A protein surface crowded with lysines and arginines poses a problem of balance: its charges offer partners to a binder, but covering them strips away water that already satisfies them. The site studied here, on a NUMOD4 domain-containing protein from Culicoidibacter larvae, mixes such residues with aromatic rings and exposed backbone.

Target sequence: MNMEIWKKIPGLDVTYEASNTGKIQRQYRSKDKLLTGYHKRGKKVVKVKRQGKMVETSWSKLVWSAFNGPIPEGGYVRRKNCRLGYELDNLILLSNKQNGKMFGGLQKKADIVVYESDQEQRFFISARSAGRYLHLSYQTVLDTINNKIKKPIYPLRKATFEERQGIVGMVRQSRGINYIEE

The starting design, a helical minibinder of 73 residues: HMTKKEKIKELLSSSIESLKSILSNVNELYGFVVSAMEEDNDVFLKNIKEDLEKIRNDIDDAIYELMDILDML

All structures and binding changes below were predicted by computation, and none was measured. Substitutions were always in the binder, and residues on the other side are marked as the target's.

## Trial 1: K54M, D61W, Y64D

K54 lay against target Y38, near the like charge of target K47. D61 formed a salt bridge with target K33, and Y64 rested on target Y28, K31 and K33. Replacing all three brought a large predicted loss, and the variant could not be placed reliably. Removing both a charge pair and aromatic packing may have been too costly.

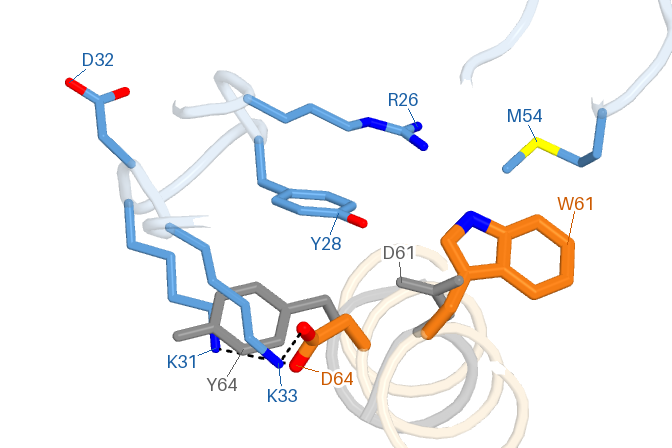
Y64D and D61W near target Y28, K31 and K33, with old side chains gray, new ones orange and target residues blue. In every panel, a dashed line is a polar contact in that particular model; a bond that most other predictions lack is treated as absent in the text.

## Trial 2: E50K, Y64A

E50 touched target H39 and hydrogen-bonded to the backbone of target R41 and G42. Its charge was reversed, while Y64 gave up the ring that lay on target Y28, K31 and K33. The pair badly underperformed in silico, leaving no trustworthy pose. Either change could have been responsible.

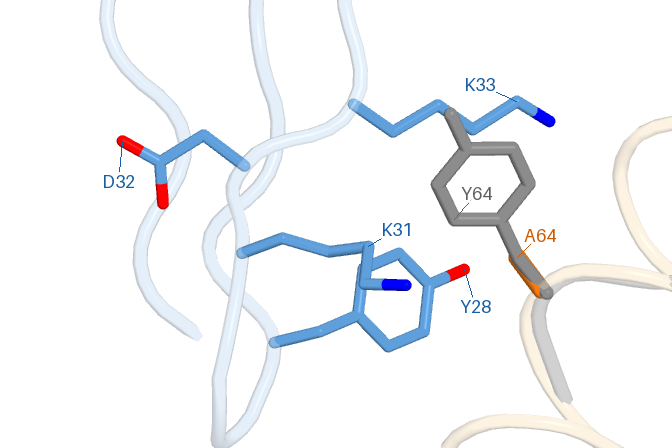
Y64A overlaid on the earlier pose, beside target Y28, K31 and K33.

## Trial 3: E50Q, N57I, D61Y

These substitutions altered E50 at the target's R41–G42 backbone, N57 on target Y38, and D61 opposite target K33. Together they were expected to reduce affinity sharply. No dependable geometry emerged, though losing two acids beside a basic surface was a plausible cause.

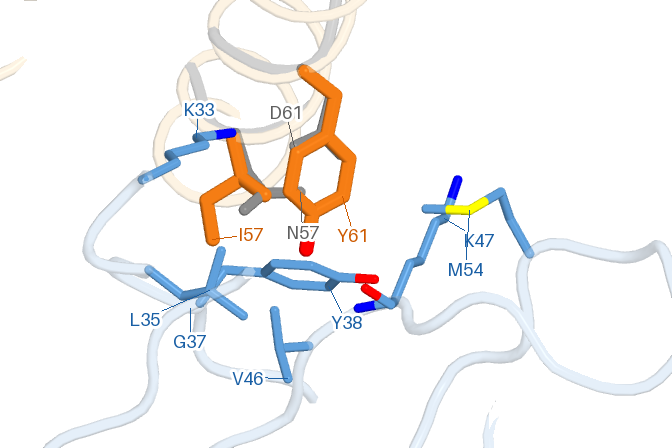
D61Y and N57I overlaid on the earlier pose, near target K33, Y38 and K47.

## Trial 4: E53D, D68E

E53 touched target Y38 and hydrogen-bonded to the side chain and backbone of target H39. D68 lay on target Y28 and held target R29 by a salt bridge and a backbone hydrogen bond. Swapping the acids was expected to hurt. D53 lost the bonds to target H39, E68 lost the salt bridge, and E50 loosened too. Since charge was conserved, side-chain length probably mattered.

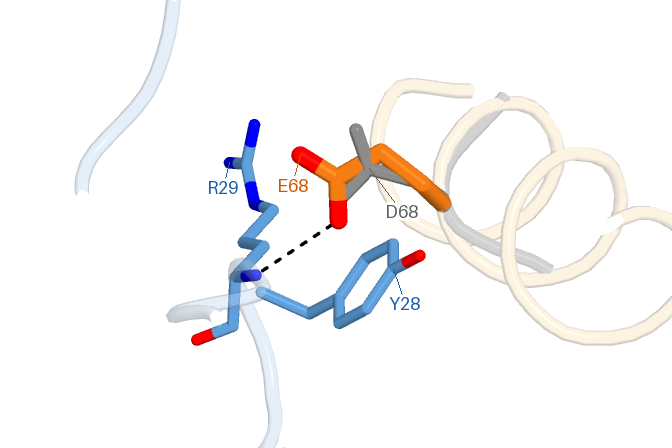
D68E beside target Y28 and R29, with the old binder overlaid on the new pose.

## Trial 5: E53Y, D68K

The same acids, partners of target H39 and R29, became an aromatic and a basic residue. The predicted loss was large, and the binder's placement was uncertain. Lysine may have repelled target R29, while tyrosine may have been unable to reproduce the glutamate's hydrogen bonds.

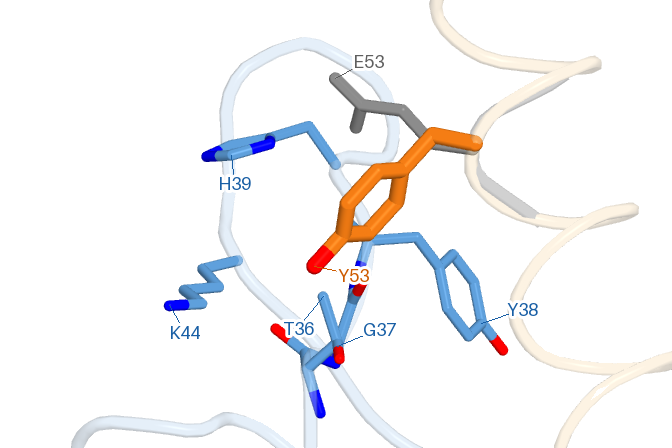
E53Y overlaid on the earlier pose, near target Y38 and H39.

## Trial 6: E50D, M67F

E50, at target H39, R41 and G42, was shortened, and M67, on target K31, became aromatic. Predicted binding was essentially unchanged, so the starting design remained the running best. D50 still touched target H39 but lost the backbone bonds, F67 found no lasting partner, and D71 gained packing against target R29. Keeping the charge at position 50 may have cushioned the change.

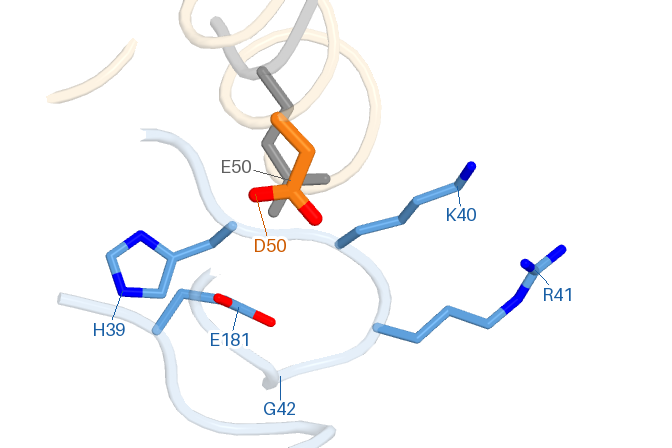
E50D beside target H39, K40, R41 and G42.

## Trial 7: Y64W

The tyrosine lying across target Y28, K31 and K33 became tryptophan. This was expected to enhance affinity, and the variant became the running best. W64 kept those neighbours and also reached target D32, although D60 stopped packing against target K33. The broader indole ring probably covered this patch more fully.

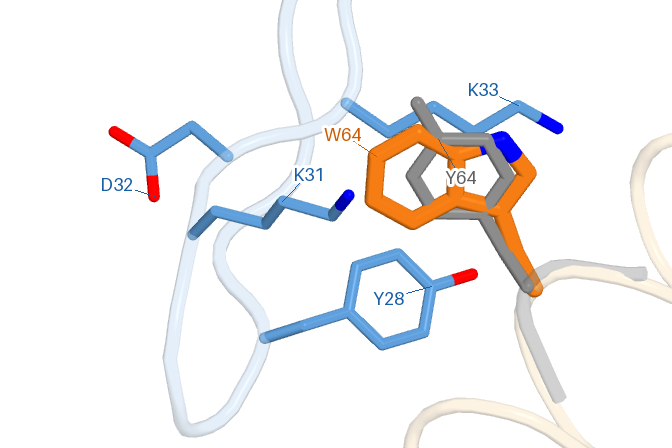
Y64W against target Y28, K31, D32 and K33.

## Trial 8: E50M, K54M, M72H

E50 now contacted the target from H39 through G42, K54 lay on target Y38, and M72 touched target R29. The triple substitution underperformed in silico. Binder M54 kept its packing, H72 added a hydrogen bond to target R29, and E65 paired with target K49. However, M50 disengaged and E53 lost its hold on target Y38 and H39, which likely outweighed the additions.

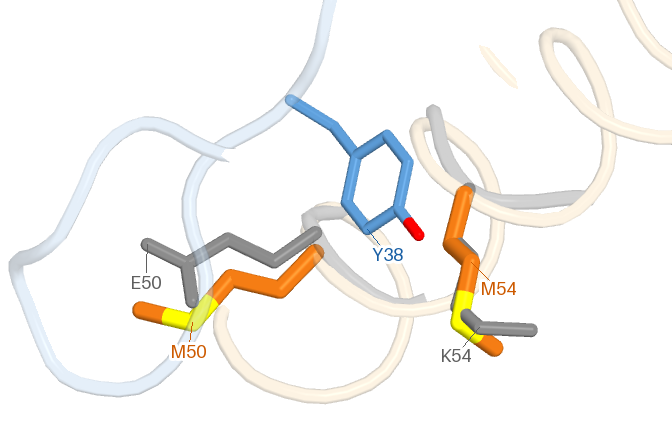
E50M and K54M with target Y38, the old binder overlaid on the new pose.

## Trial 9: E53L, N57S

Both original residues leaned on target Y38, and E53 also bonded to target H39. The result was a predicted loss. In a shifted pose, S57 still met target Y38, L53 only grazed it, and E50 lost some contacts. Leucine's side chain cannot form hydrogen bonds, which may have unsettled this region.

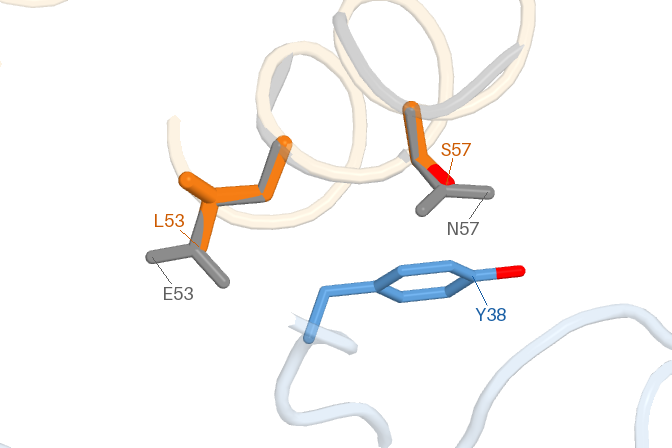
E53L and N57S around target Y38, with the old binder overlaid on the new pose.

## Trial 10: E50Y, D68F

Aromatic rings replaced the acids that bonded to the target backbone at R41 and G42, and at R29. This was expected to hurt greatly. The binder moved, with Y50 against target H39 and F68 against target Y28 and R29. Packing apparently could not make up for the carboxylates' polar interactions.

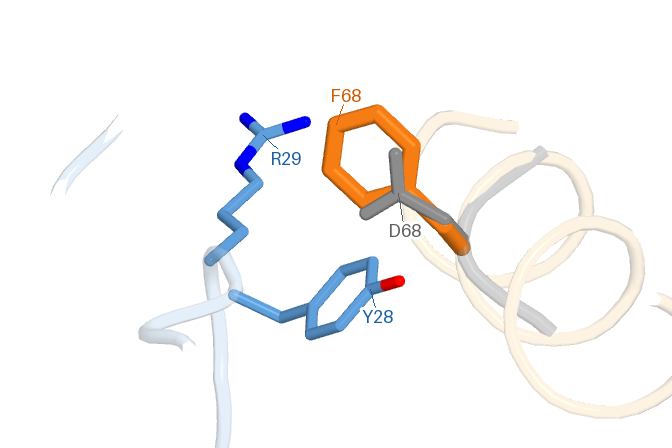
D68F beside target Y28 and R29, with the old binder overlaid on the new pose.

## Trial 11: K46L, K54R, E65D

K46 had no regular partner, K54 sat on target Y38 near target K47, and E65 formed a salt bridge with target R26. The variant outperformed the running best in silico, and all three substitutions were carried forward.

As the pose adjusted, L46 and E50 met target M170, and V43 met target I125. R54 stayed on target Y38 without the close approach to target K47, while D65 only brushed target R26 and Y28. New hydrophobic contact and reduced repulsion were both plausible reasons, but no substitution was tested alone.

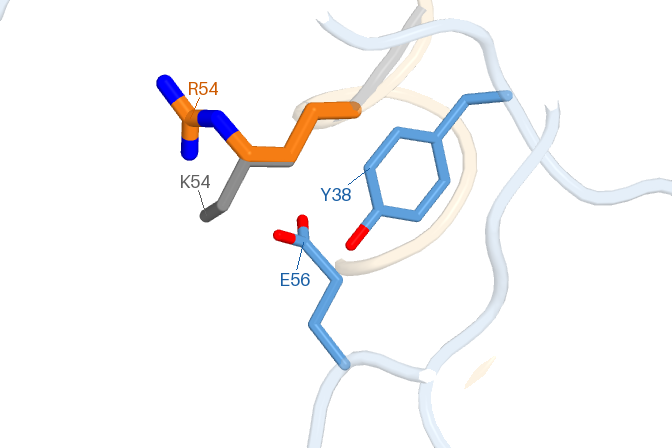
K54R near target Y38 and E56, with the old binder overlaid on the new pose.

## Trial 12: E50L

E50 by now nestled against target H39, K40, R41 and M170, keeping its backbone hydrogen bonds. Leucine in its place was expected to reduce affinity. L50 touched only target F123, suggesting that a hydrophobic contact was a poor exchange for an acid beside this basic stretch.

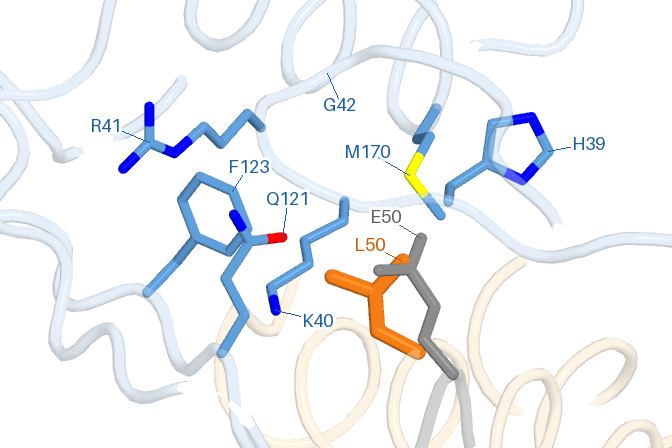
E50L among target H39, R41, F123 and M170.

## Trial 13: N57M, D68W

N57 rested on target Y38, and D68 touched target Y28 while bonding to target R29. Enlarging both gave a large predicted loss. M57 spread over target T36, G37 and Y38, whereas W68 kept the packing but none of the polar bonds. That loss may explain the result, along with a shift that separated V43 from target I125 and E50 from target M170.

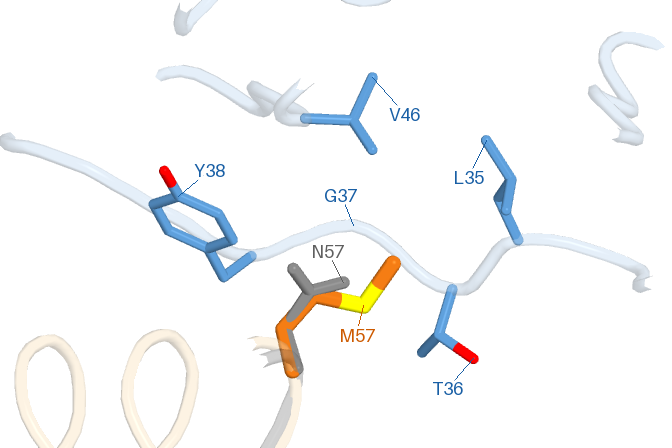
N57M beside target T36, G37 and Y38.

## Trial 14: E50Q

The glutamate bonded to the target's R41–G42 backbone became an amide of nearly the same shape. This was expected to hurt. Q50 merely skimmed target H39 and R41, and the binder shifted, losing contacts with target I125 and M170. Given that aspartate had been tolerated alongside M67F, negative charge seemed to be the important property here.

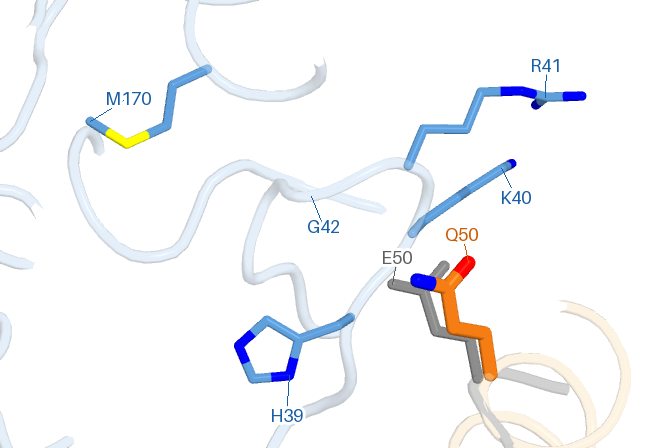
E50Q near target H39, R41, G42 and M170.

## Trial 15: R54F, M72D

R54 lay on target Y38 and M72 on target R29. Their replacements underperformed in silico. F54 touched target Y38, K40 and K47, and D72 formed a salt bridge with target R29, while V43 left target I125. These mostly favorable-looking contacts did not readily explain the outcome.

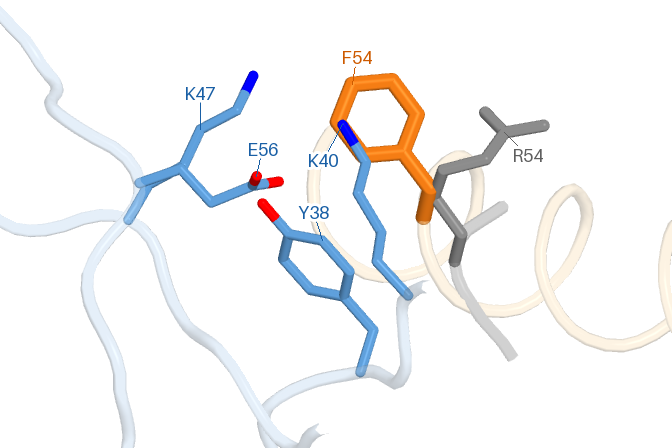
R54F among target Y38, K40 and K47.

## Trial 16: M37L, M67R

Both methionines were peripheral: M37, in the first helix, grazed target S174, and M67 grazed target K31. The pair brought a predicted gain and was kept. Neither new side chain made lasting contact with the target, although N47 now met target M170. Any benefit was probably indirect, and the contacts left its origin unclear.

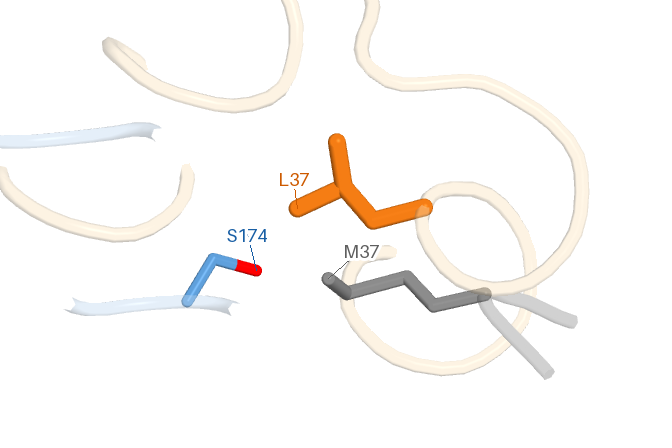
M37L near target S174.

## Trial 17: D58P, D60N

D58 and D60 formed salt bridges with target K47 and K33, respectively. Substituting both was expected to reduce affinity severely, and no reliable complex emerged. Besides the loss of charge, proline may have distorted the binding helix, since it lacks the backbone NH that helical hydrogen bonding requires.

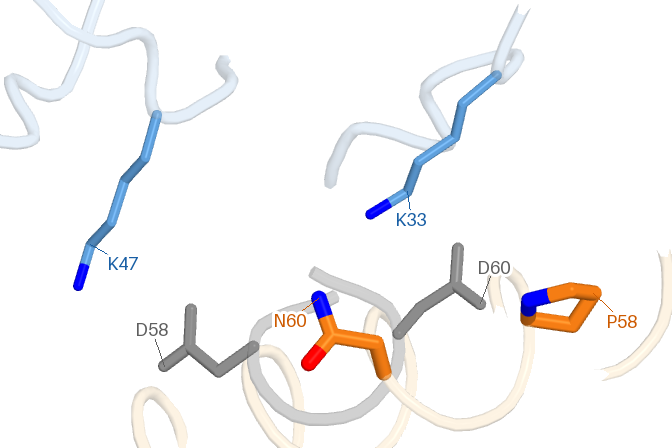
D60N and D58P with target K33 and K47.

## What the target favored

The best design overall came from trial 16 and carried M37L, K46L, K54R, Y64W, E65D and M67R. It far outperformed the starting design in silico.

Final sequence: HMTKKEKIKELLSSSIESLKSILSNVNELYGFVVSALEEDNDVFLLNIKEDLERIRNDIDDAIWDLRDILDML

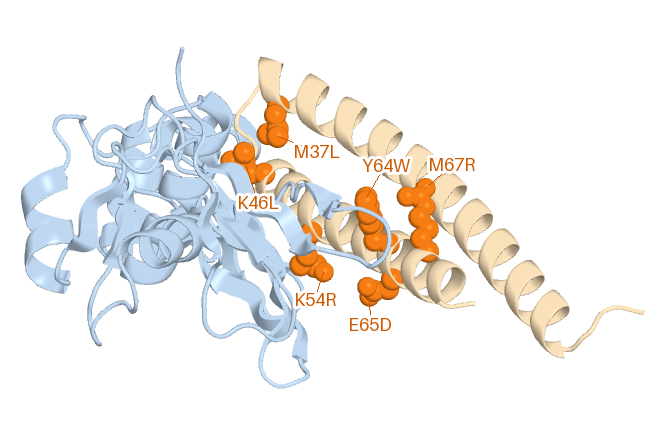
The final complex, with the target pale blue, the binder pale orange and side chains changed from the start as orange spheres.

The predictions favored a helix presenting well-placed acids along the basic surface. Position 50 preferred a carboxylate beside target H39 through G42, a preference supported by single substitutions. Combined substitutions pointed to glutamate at 53 for target H39 and aspartate at 68 for target R29. In the final model, D58 paired with target K47, D60 and D61 with target K33, and D65 with target R26.

Nonpolar bulk was favored in particular places, most clearly tryptophan at 64 over target Y28 and K31 through K33. Leucine at 46 on target M170 and arginine at 54 on target Y38 belonged to a favorable combination, and V43 finished against target F123, F124 and I167. The predictions argued against trading the interface acids for neutral, bulky or basic residues and, less directly, against removing the ring at 64 or putting proline in the binding helix.